A three-helix minibinder on a Rieske ferredoxin: what each swap does at the interface

The residue to notice first on this target is a histidine at the tip of a loop. In Rieske proteins, this histidine helps hold the iron-sulphur cluster. The target is the ferredoxin subunit of a biphenyl dioxygenase system from Pseudomonadota, and the binder is a helical protein of 80 residues.

Target sequence: MSDWVDVAAIGDFPAGAVRSVEVDGAQVAVFNVDGTCYAIEDICPHDGGILTGGVVEGDVVVCPRHGARFCIRTGKVLAPPAYEDVVAFPVRIEAGVVQVRDDRWD

Starting binder sequence: SLEALRRIRAFLERQYAIVRAQYYEVIAEMQRVDIGAQPERFFRLQRQFPILREQMYYYRRMTKITERMIAEAEEAEAQQ

The predicted pose of the binder on its target:
Amino acid sequence: MSDWVDVAAIGDFPAGAVRSVEVDGAQVAVFNVDGTCYAIEDICPHDGGILTGGVVEGDVVVCPRHGARFCIRTGKVLAPPAYEDVVAFPVRIEAGVVQVRDDRWD
Amino acid sequence: SLEALRRIRAFLERQYAIVRAQYYEVIAEMQRVDIGAQPERFFRLQRQFPILREQMYYYRRMTKITERMIAEAEEAEAQQ
Repeated sequence: MSDWVDVAAIGDFPAGAVRSVEVDGAQVAVFNVDGTCYAIEDICPHDGGILTGGVVEGDVVVCPRHGARFCIRTGKVLAPPAYEDVVAFPVRIEAGVVQVRDDRWD
Repeated sequence: SLEALRRIRAFLERQYAIVRAQYYEVIAEMQRVDIGAQPERFFRLQRQFPILREQMYYYRRMTKITERMIAEAEEAEAQQ
């Protein structure tokens, strides 16, 4: 089972905050959407765009390169030119710290 | 044997590092390529992306399985 990786103290990660972290070698974007934290792959599968650099509209992130849209909560692709989902990762708050884990290998 | 498992883990970690480096090189190149100016190069990189990603996932998965086997073997030896 892969370890939980610290993202930020909860007091430093308010609603609307976004942060990129490395989790087991993968780049992961972590978002606080209205008090709930979510994590998805940080790389757009269409063009390599960095999703943490994109515009966030509610629970949708827009790739800054060509405008592909992804659901922050689930990683599902919502609009072209990307046609495949990104991976979503579990997030928790433990002892006041937002943490993310790569659970794909459990 | 525990020694054999540790050698397998080392091999898998080396393969993971190689494929991961290739994966992020493709990503970095994709970030520099304008699809309008170099469409064939862009689409070639786009095709390579999922192949490298699957290889990277494979080696990561196998490394994690091997680490679990090592932990089980170490626990079994400690009980003797």

The structures and the changes in binding described here all come from a computational model judging predicted interfaces; none of it is measured.

That histidine is the target's His46. Around it lie Ile43, Pro45, Asp47 and Gly48, with Arg65 close by. To one side are the acidic residues Glu22 and Asp24, the backbone of Gly25, and Trp105 near the C-terminus; Glu84 is a further acidic point. The binder covers this surface with helices 1 and 2. Arg20 on helix 1 faces Glu22, while Arg53, Arg60 and Lys64 on helix 2 face Glu84 and Asp24. Phe42 and Phe49 pack around the histidine loop. The starting design is the first reference, and each variant is compared with the reference of its moment.

1. The first variant combines R60V and K64N, both on helix 2. Under it, interaction with the target is predicted to be strongly disfavoured. In the reference, Arg60 and Lys64 each form a salt bridge with the target's Asp24 and pack on Trp105. The model cannot place the new complex with confidence, so the replacements' contacts are unknown. A likely reason is that both positive charges facing Asp24 are gone. The reference stays as it was.

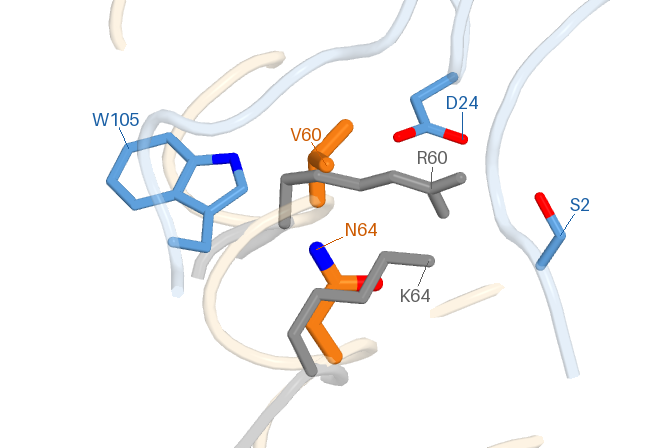
Close-up of R60V and K64N with the target's Ser2, Asp24 and Trp105; the old side chains are gray, the new ones orange and the target's residues blue. Throughout, dashed lines are the polar contacts of just the one model drawn; only those that persist from model to model count as bonds in the text.

2. Next is R20M alone, on helix 1. Its expected effect on affinity is detrimental. Arg20 makes a salt bridge with the target's Glu22, and its side chain hydrogen-bonds to the backbone of Gly25 and packs there. Met20 keeps only a faint touch on Gly25. Elsewhere, Tyr57 loses its contacts with Arg104 and Trp105, and Lys64 loses its salt bridge with Asp24. Methionine has no charge to offer Glu22, which probably accounts for part of the loss. The swap is dropped.

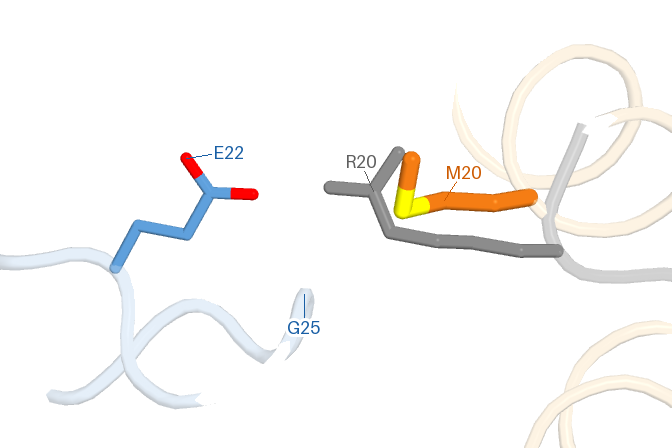
Close-up of R20M with the target's Glu22 and Gly25.

3. This variant carries Y24H, Q46F and R53Y. Together they yield a binder predicted to grip the target far less firmly than the reference does. Tyr24 hydrogen-bonds through its side chain to the backbone of the target's Gly25 and Gln27, Gln46 does the same to His46, and Arg53 forms a salt bridge with Glu84. No reliable placement emerges for the new side chains. Losing the positive charge opposite Glu84 may contribute, but three swaps made at once cannot be told apart. The reference is unchanged.

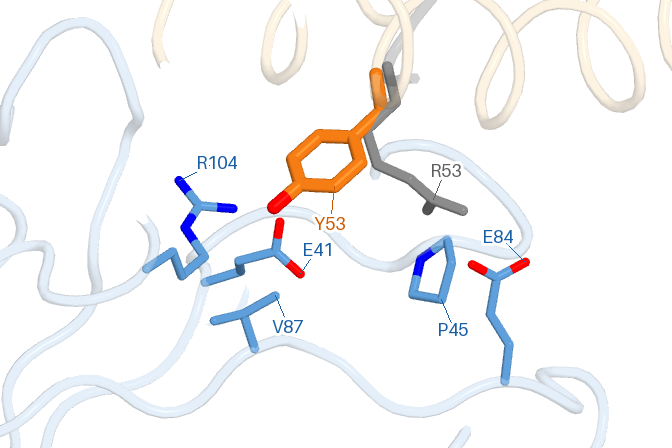
Close-up of R53Y, laid onto the earlier design's pose, with the target's Glu41, Pro45, Glu84, Val87 and Arg104.

4. R20L and R60M come together here. All told, the variant is predicted to bind the target more weakly. Leu20 still packs on the target's Gly25 but loses Glu22, and Met60 packs on Arg104 and Trp105 but loses Asp24. Tyr16 gains packing on Trp105, and Tyr24 on Ala26 and Ile43. Against that, the backbone of Gln31 loses its hydrogen bond to Arg65, Phe49 its packing on Ile43, and Tyr57 its hydrogen bond to Glu41. The added greasy contact probably does not repay two lost salt bridges. Neither swap is kept.

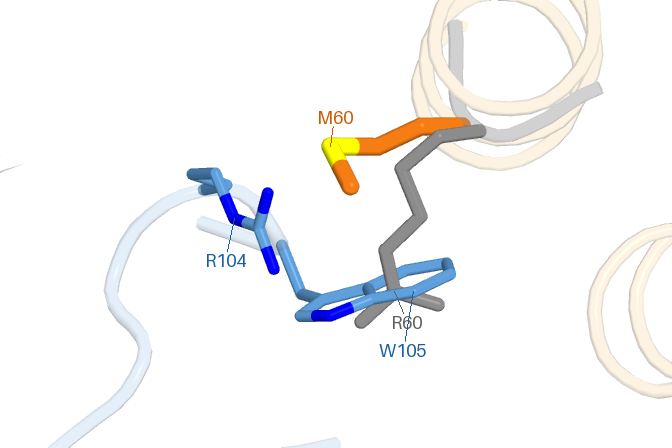
Close-up of R60M, with the old binder laid onto the new pose, and the target's Arg104 and Trp105.

5. The same two positions change again, now as R20A and R60F. With this pair, the predicted hold of the binder on the target loosens greatly. The salt bridges at stake are again Arg20 with the target's Glu22 and Arg60 with Asp24. The new pose is too uncertain to show what Ala20 or Phe60 would touch. Neither residue carries a charge, which plausibly hurts beside two acidic residues. The reference stands.

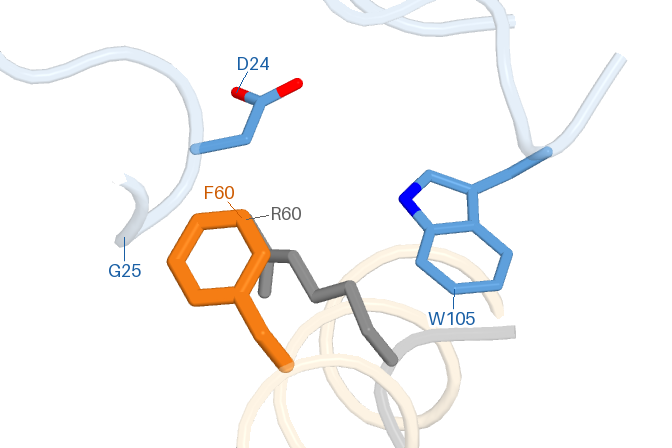
Close-up of R60F with the target's Asp24, Gly25 and Trp105.

6. R53H and R60Y both fall on helix 2. Relative to the reference, they make the binder a far poorer predicted partner for the target. Arg53 pairs with the target's Glu84, and Arg60 pairs with Asp24 while packing on Trp105. The replacements have no dependable position in the model. Tyrosine is uncharged and histidine only weakly basic, so the match to the two acids is probably poorer, though the pair does not show which swap matters more. Both are discarded.

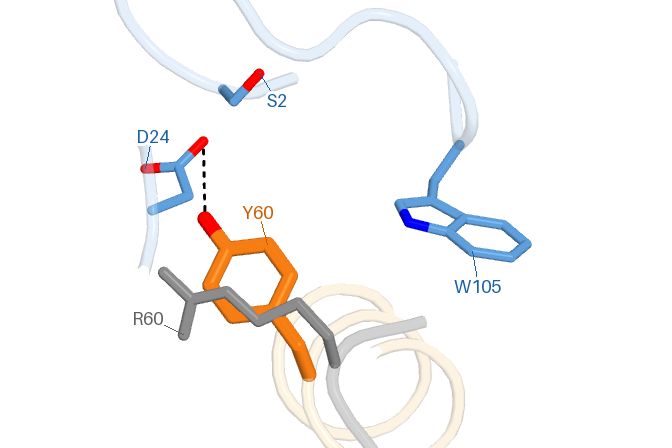
Close-up of R60Y with the target's Ser2, Asp24 and Trp105.

7. R20T is a single swap. Under this variant, interaction with the target is predicted to be disfavoured. The salt bridge with the target's Glu22 and the contacts with Gly25 belong to Arg20, and the model gives no trustworthy view of what Thr20 does instead. Threonine is short and uncharged, so it probably cannot stand in for arginine. Arg20 remains in the reference.

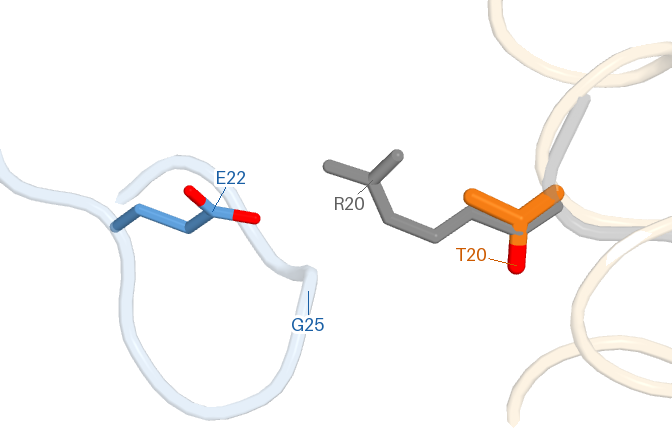
Close-up of R20T with the target's Glu22 and Gly25.

8. Three helix 1 swaps follow: R20E, V26T and M30Q. Their joint effect on affinity is expected to be strongly detrimental. Arg20 holds the target's Glu22, Val26 has no steady contact, and Met30 packs on Asp47 while its backbone hydrogen-bonds to Arg65. The new arrangement cannot be read with confidence. Glu20 would bring a negative charge towards Glu22, a likely source of repulsion, although the other two swaps may also play a part. The reference does not change.

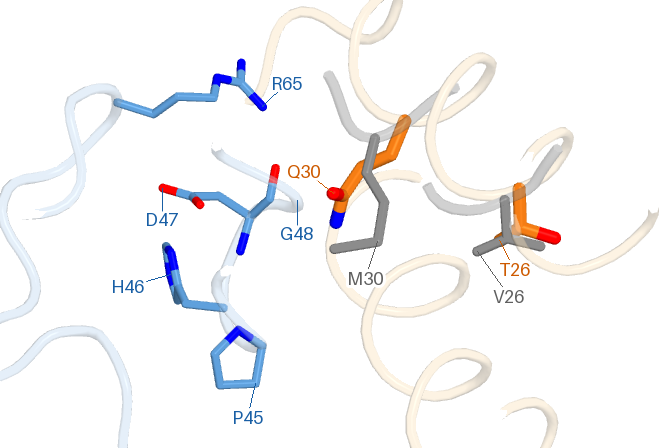
Close-up of M30Q and V26T, laid onto the earlier design's pose, with the target's Pro45, His46, Asp47, Gly48 and Arg65.

9. This variant brings R20W, Q31L and R68Y. It yields a binder predicted to grip the target much less firmly than the reference. Besides the Arg20 contacts, the side chains of Gln31 and Arg68 hydrogen-bond to the target's backbone, at Gly48 and Trp105 respectively. Where the new residues settle is unclear. Leucine cannot make a side-chain hydrogen bond and tryptophan has no charge, so lost polar contacts are a reasonable suspicion. None of the three is carried forward.

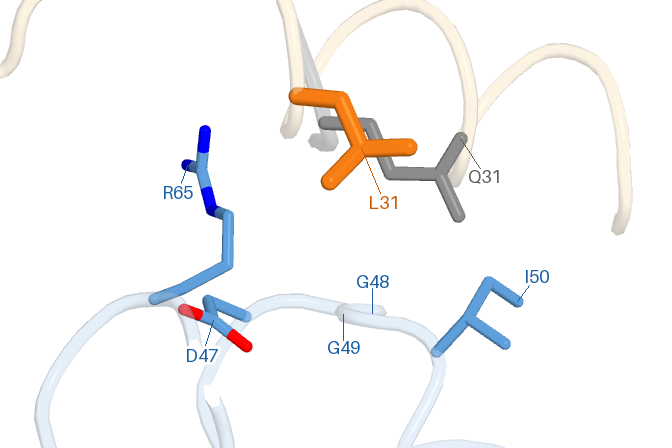
Close-up of Q31L with the target's Asp47, Gly48, Gly49, Ile50 and Arg65.

10. R60S tests position 60 alone. All told, the variant is predicted to bind the target more weakly. Arg60 both pairs with the target's Asp24 and packs on Trp105, whereas Ser60 has no pose firm enough to interpret. Serine is small and uncharged, so it probably replaces neither contact. Arg60 stays.

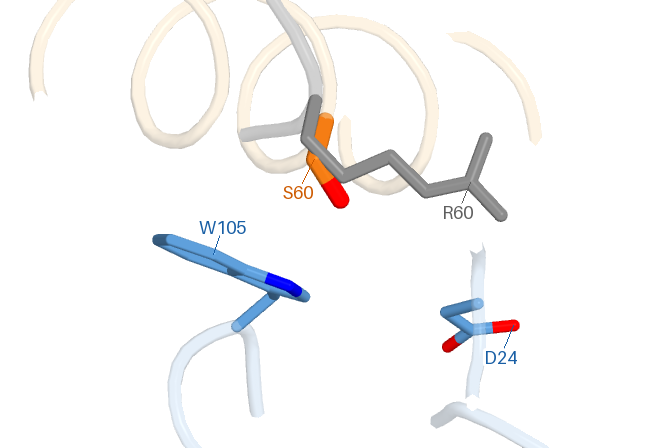
Close-up of R60S, laid onto the earlier design's pose, with the target's Asp24 and Trp105.

11. R20H and K64Q are paired. With them, the predicted hold of the binder on the target loosens. Arg20 faces the target's Glu22, and Lys64 forms a salt bridge with Asp24 and packs on Trp105. The model offers no settled picture of His20 or Gln64. Positive charge is probably weakened at both places, but the two effects cannot be separated. The reference is kept.

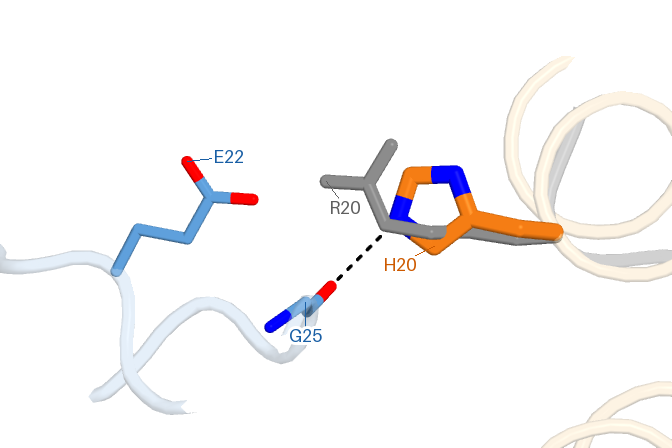
Close-up of R20H with the target's Glu22 and Gly25.

12. P50K changes a helix 2 residue with no steady target contact. Relative to the reference, it makes the binder a far better predicted partner for the target. Lys50 forms a salt bridge with the target's Glu84, which Arg53 also engages. Phe49 gains packing on Gly48, while Tyr57 loses its contacts with Arg104. A second positive charge near Glu84 is the likely benefit. P50K is carried forward, and this variant becomes the reference.

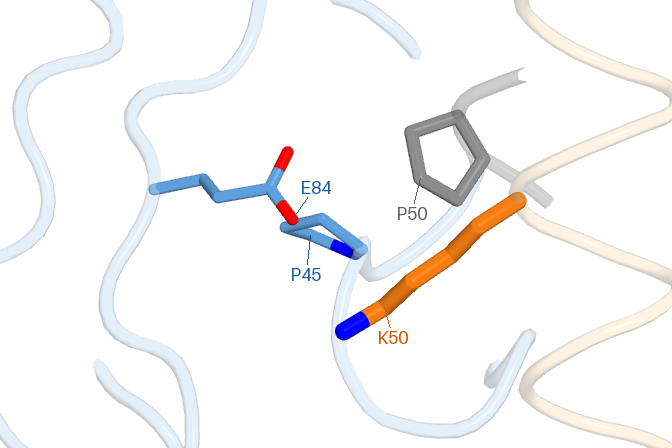
Close-up of P50K with the target's Pro45 and Glu84.

13. Y16F and Y24F each remove a hydroxyl from helix 1. Under this variant, interaction with the target is predicted to be favoured. Tyr16 only grazes Asp24, Gly25 and Ala26 of the target; Phe16 packs on Gly25. Tyr24 gives up its hydrogen bond to the backbone of Gln27, and Phe24 makes only slight contact with Gln27 and Ile43. The less polar rings may suit this edge better, but the pair does not show which swap helps. Both join P50K in the new reference.

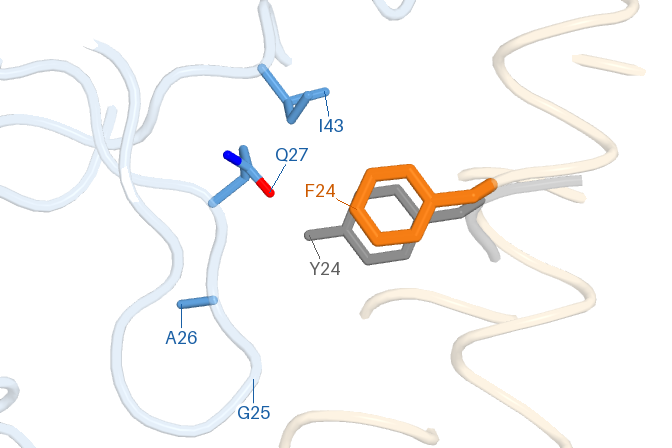
Close-up of Y24F with the target's Gly25, Ala26, Gln27 and Ile43.

14. R61Y is a single swap on helix 2. Its expected effect on affinity is close to none. Arg61 packs on the target's Trp105, and so does Tyr61. Both side chains are large enough to cover that ring, which probably explains the near tie. The reference keeps Arg61.

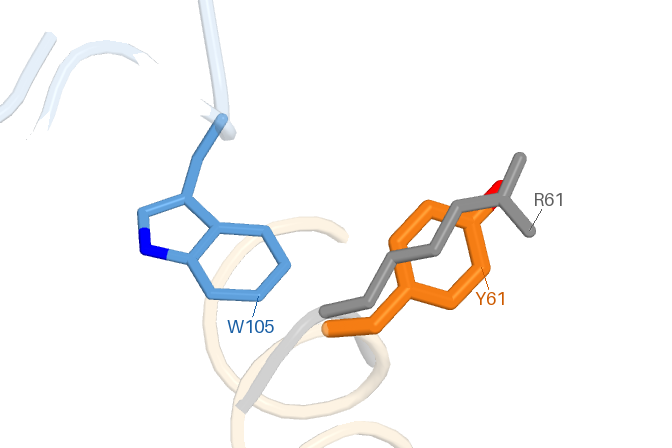
Close-up of R61Y with the target's Trp105.

15. R20S returns to position 20, now in the improved background. It yields a binder predicted to grip the target less firmly than the reference. Ser20 has no steady contact, so the target's Glu22 and Gly25 lose their partner. Phe24 gains packing on Gln27, and Phe49 loses Gly48. Serine is probably too short, and it lacks the charge that Glu22 calls for. Arg20 is retained.

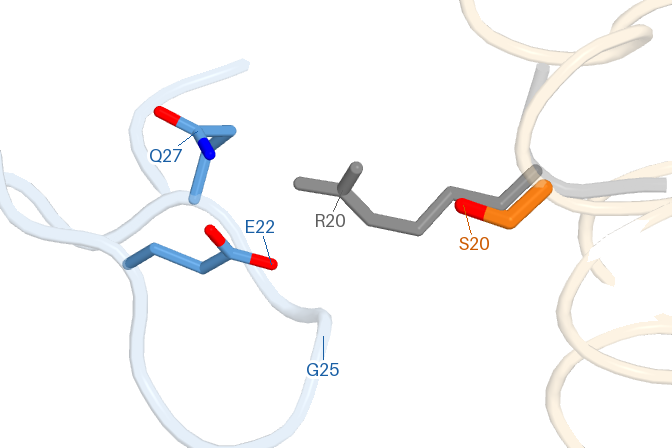
Close-up of R20S with the target's Glu22, Gly25 and Gln27.

16. Y57D and R60N sit one turn apart on helix 2. All told, the variant is predicted to bind the target more weakly. Tyr57 trades its hydrogen bond with the target's Glu41 for a salt bridge between Asp57 and Arg104, plus packing on Trp105. In this reference, Arg60 hydrogen-bonds to the backbone of Asp24 and packs on Asp24 and Trp105; Asn60 keeps only Trp105. The shorter asparagine probably gives up more than Asp57 gains, though the swaps were not tested apart. Neither is adopted.

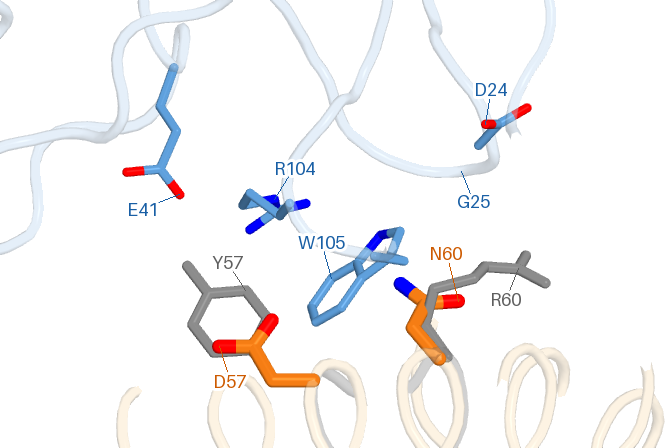
Close-up of R60N and Y57D with the target's Asp24, Gly25, Glu41, Arg104 and Trp105.

17. The last variant joins Q31H, Y57V and R60M. With these, the predicted hold of the binder on the target tightens. The side chain of His31 hydrogen-bonds to the backbone of the target's Asp47 and Gly48 and packs on Arg65. Val57 gives up Glu41 for packing on Trp105, and Met60 still packs on Asp24 and Trp105 without Arg60's hydrogen bond. Ile27 loses Ile43, and the backbones of Met30 and Val33 lose their hydrogen bonds to Arg65. Histidine's ability to both hydrogen-bond and pack may help, but no swap can be credited alone. All three are carried forward.

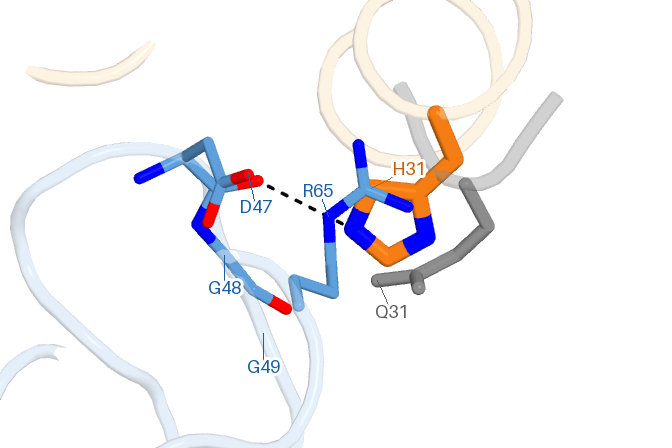
Close-up of Q31H with the target's Asp47, Gly48, Gly49 and Arg65.

The best design overall is this last variant, which carries Y16F, Y24F, Q31H, P50K, Y57V and R60M. It is predicted to bind far better than the starting design.

Final binder sequence: SLEALRRIRAFLERQFAIVRAQYFEVIAEMHRVDIGAQPERFFRLQRQFKILREQMVYYMRMTKITERMIAEAEEAEAQQ

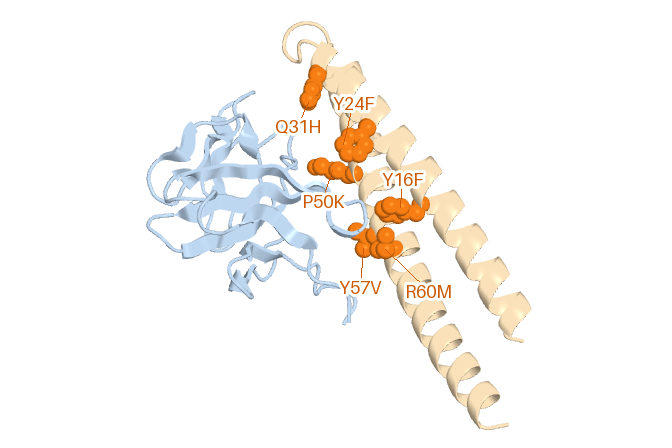
The whole final complex, with the target pale blue, the binder pale orange, and the side chains that differ from the start shown as orange spheres.

What this target wants, as far as the predictions go, is positive charge set against its acidic residues and well-fitted packing between them. The clearest case is binder position 20. Arginine there meets the target's Glu22 and Gly25, and every replacement tried is predicted to be worse, including methionine, threonine and serine on their own. The predictions favor keeping it.

Near Glu84, they favor basic residues at positions 50 and 53. Lys50 is supported by a single swap; Arg53 was changed only alongside other residues, so its own weight is less certain. Lys64, facing Asp24, is likewise worth keeping, with the same doubt.

Around Trp105, size and shape count. Position 61 accepts arginine or tyrosine about equally. Position 60 is subtler: serine alone is predicted to weaken binding, yet methionine belongs to the best design, after failing in a different combination. Charge is therefore not essential there, but a long side chain that reaches both Asp24 and Trp105 looks useful. Valine at 57 packs on Trp105, though its separate effect is unknown.

At the histidine loop, the final design uses His31 and Gln46 to hydrogen-bond to the target's backbone, with Phe42 and Phe49 packing nearby. The two phenylalanines were never varied, so their importance is inferred from contacts alone. Phenylalanine at 16 and 24 is favored as a pair.

The predictions advise against removing the charge facing Glu22, placing an acid there, or putting a small polar residue at position 60. They also caution against judging a swap by its new contacts alone: Asp57 gains a salt bridge in a variant that is still predicted to bind more weakly.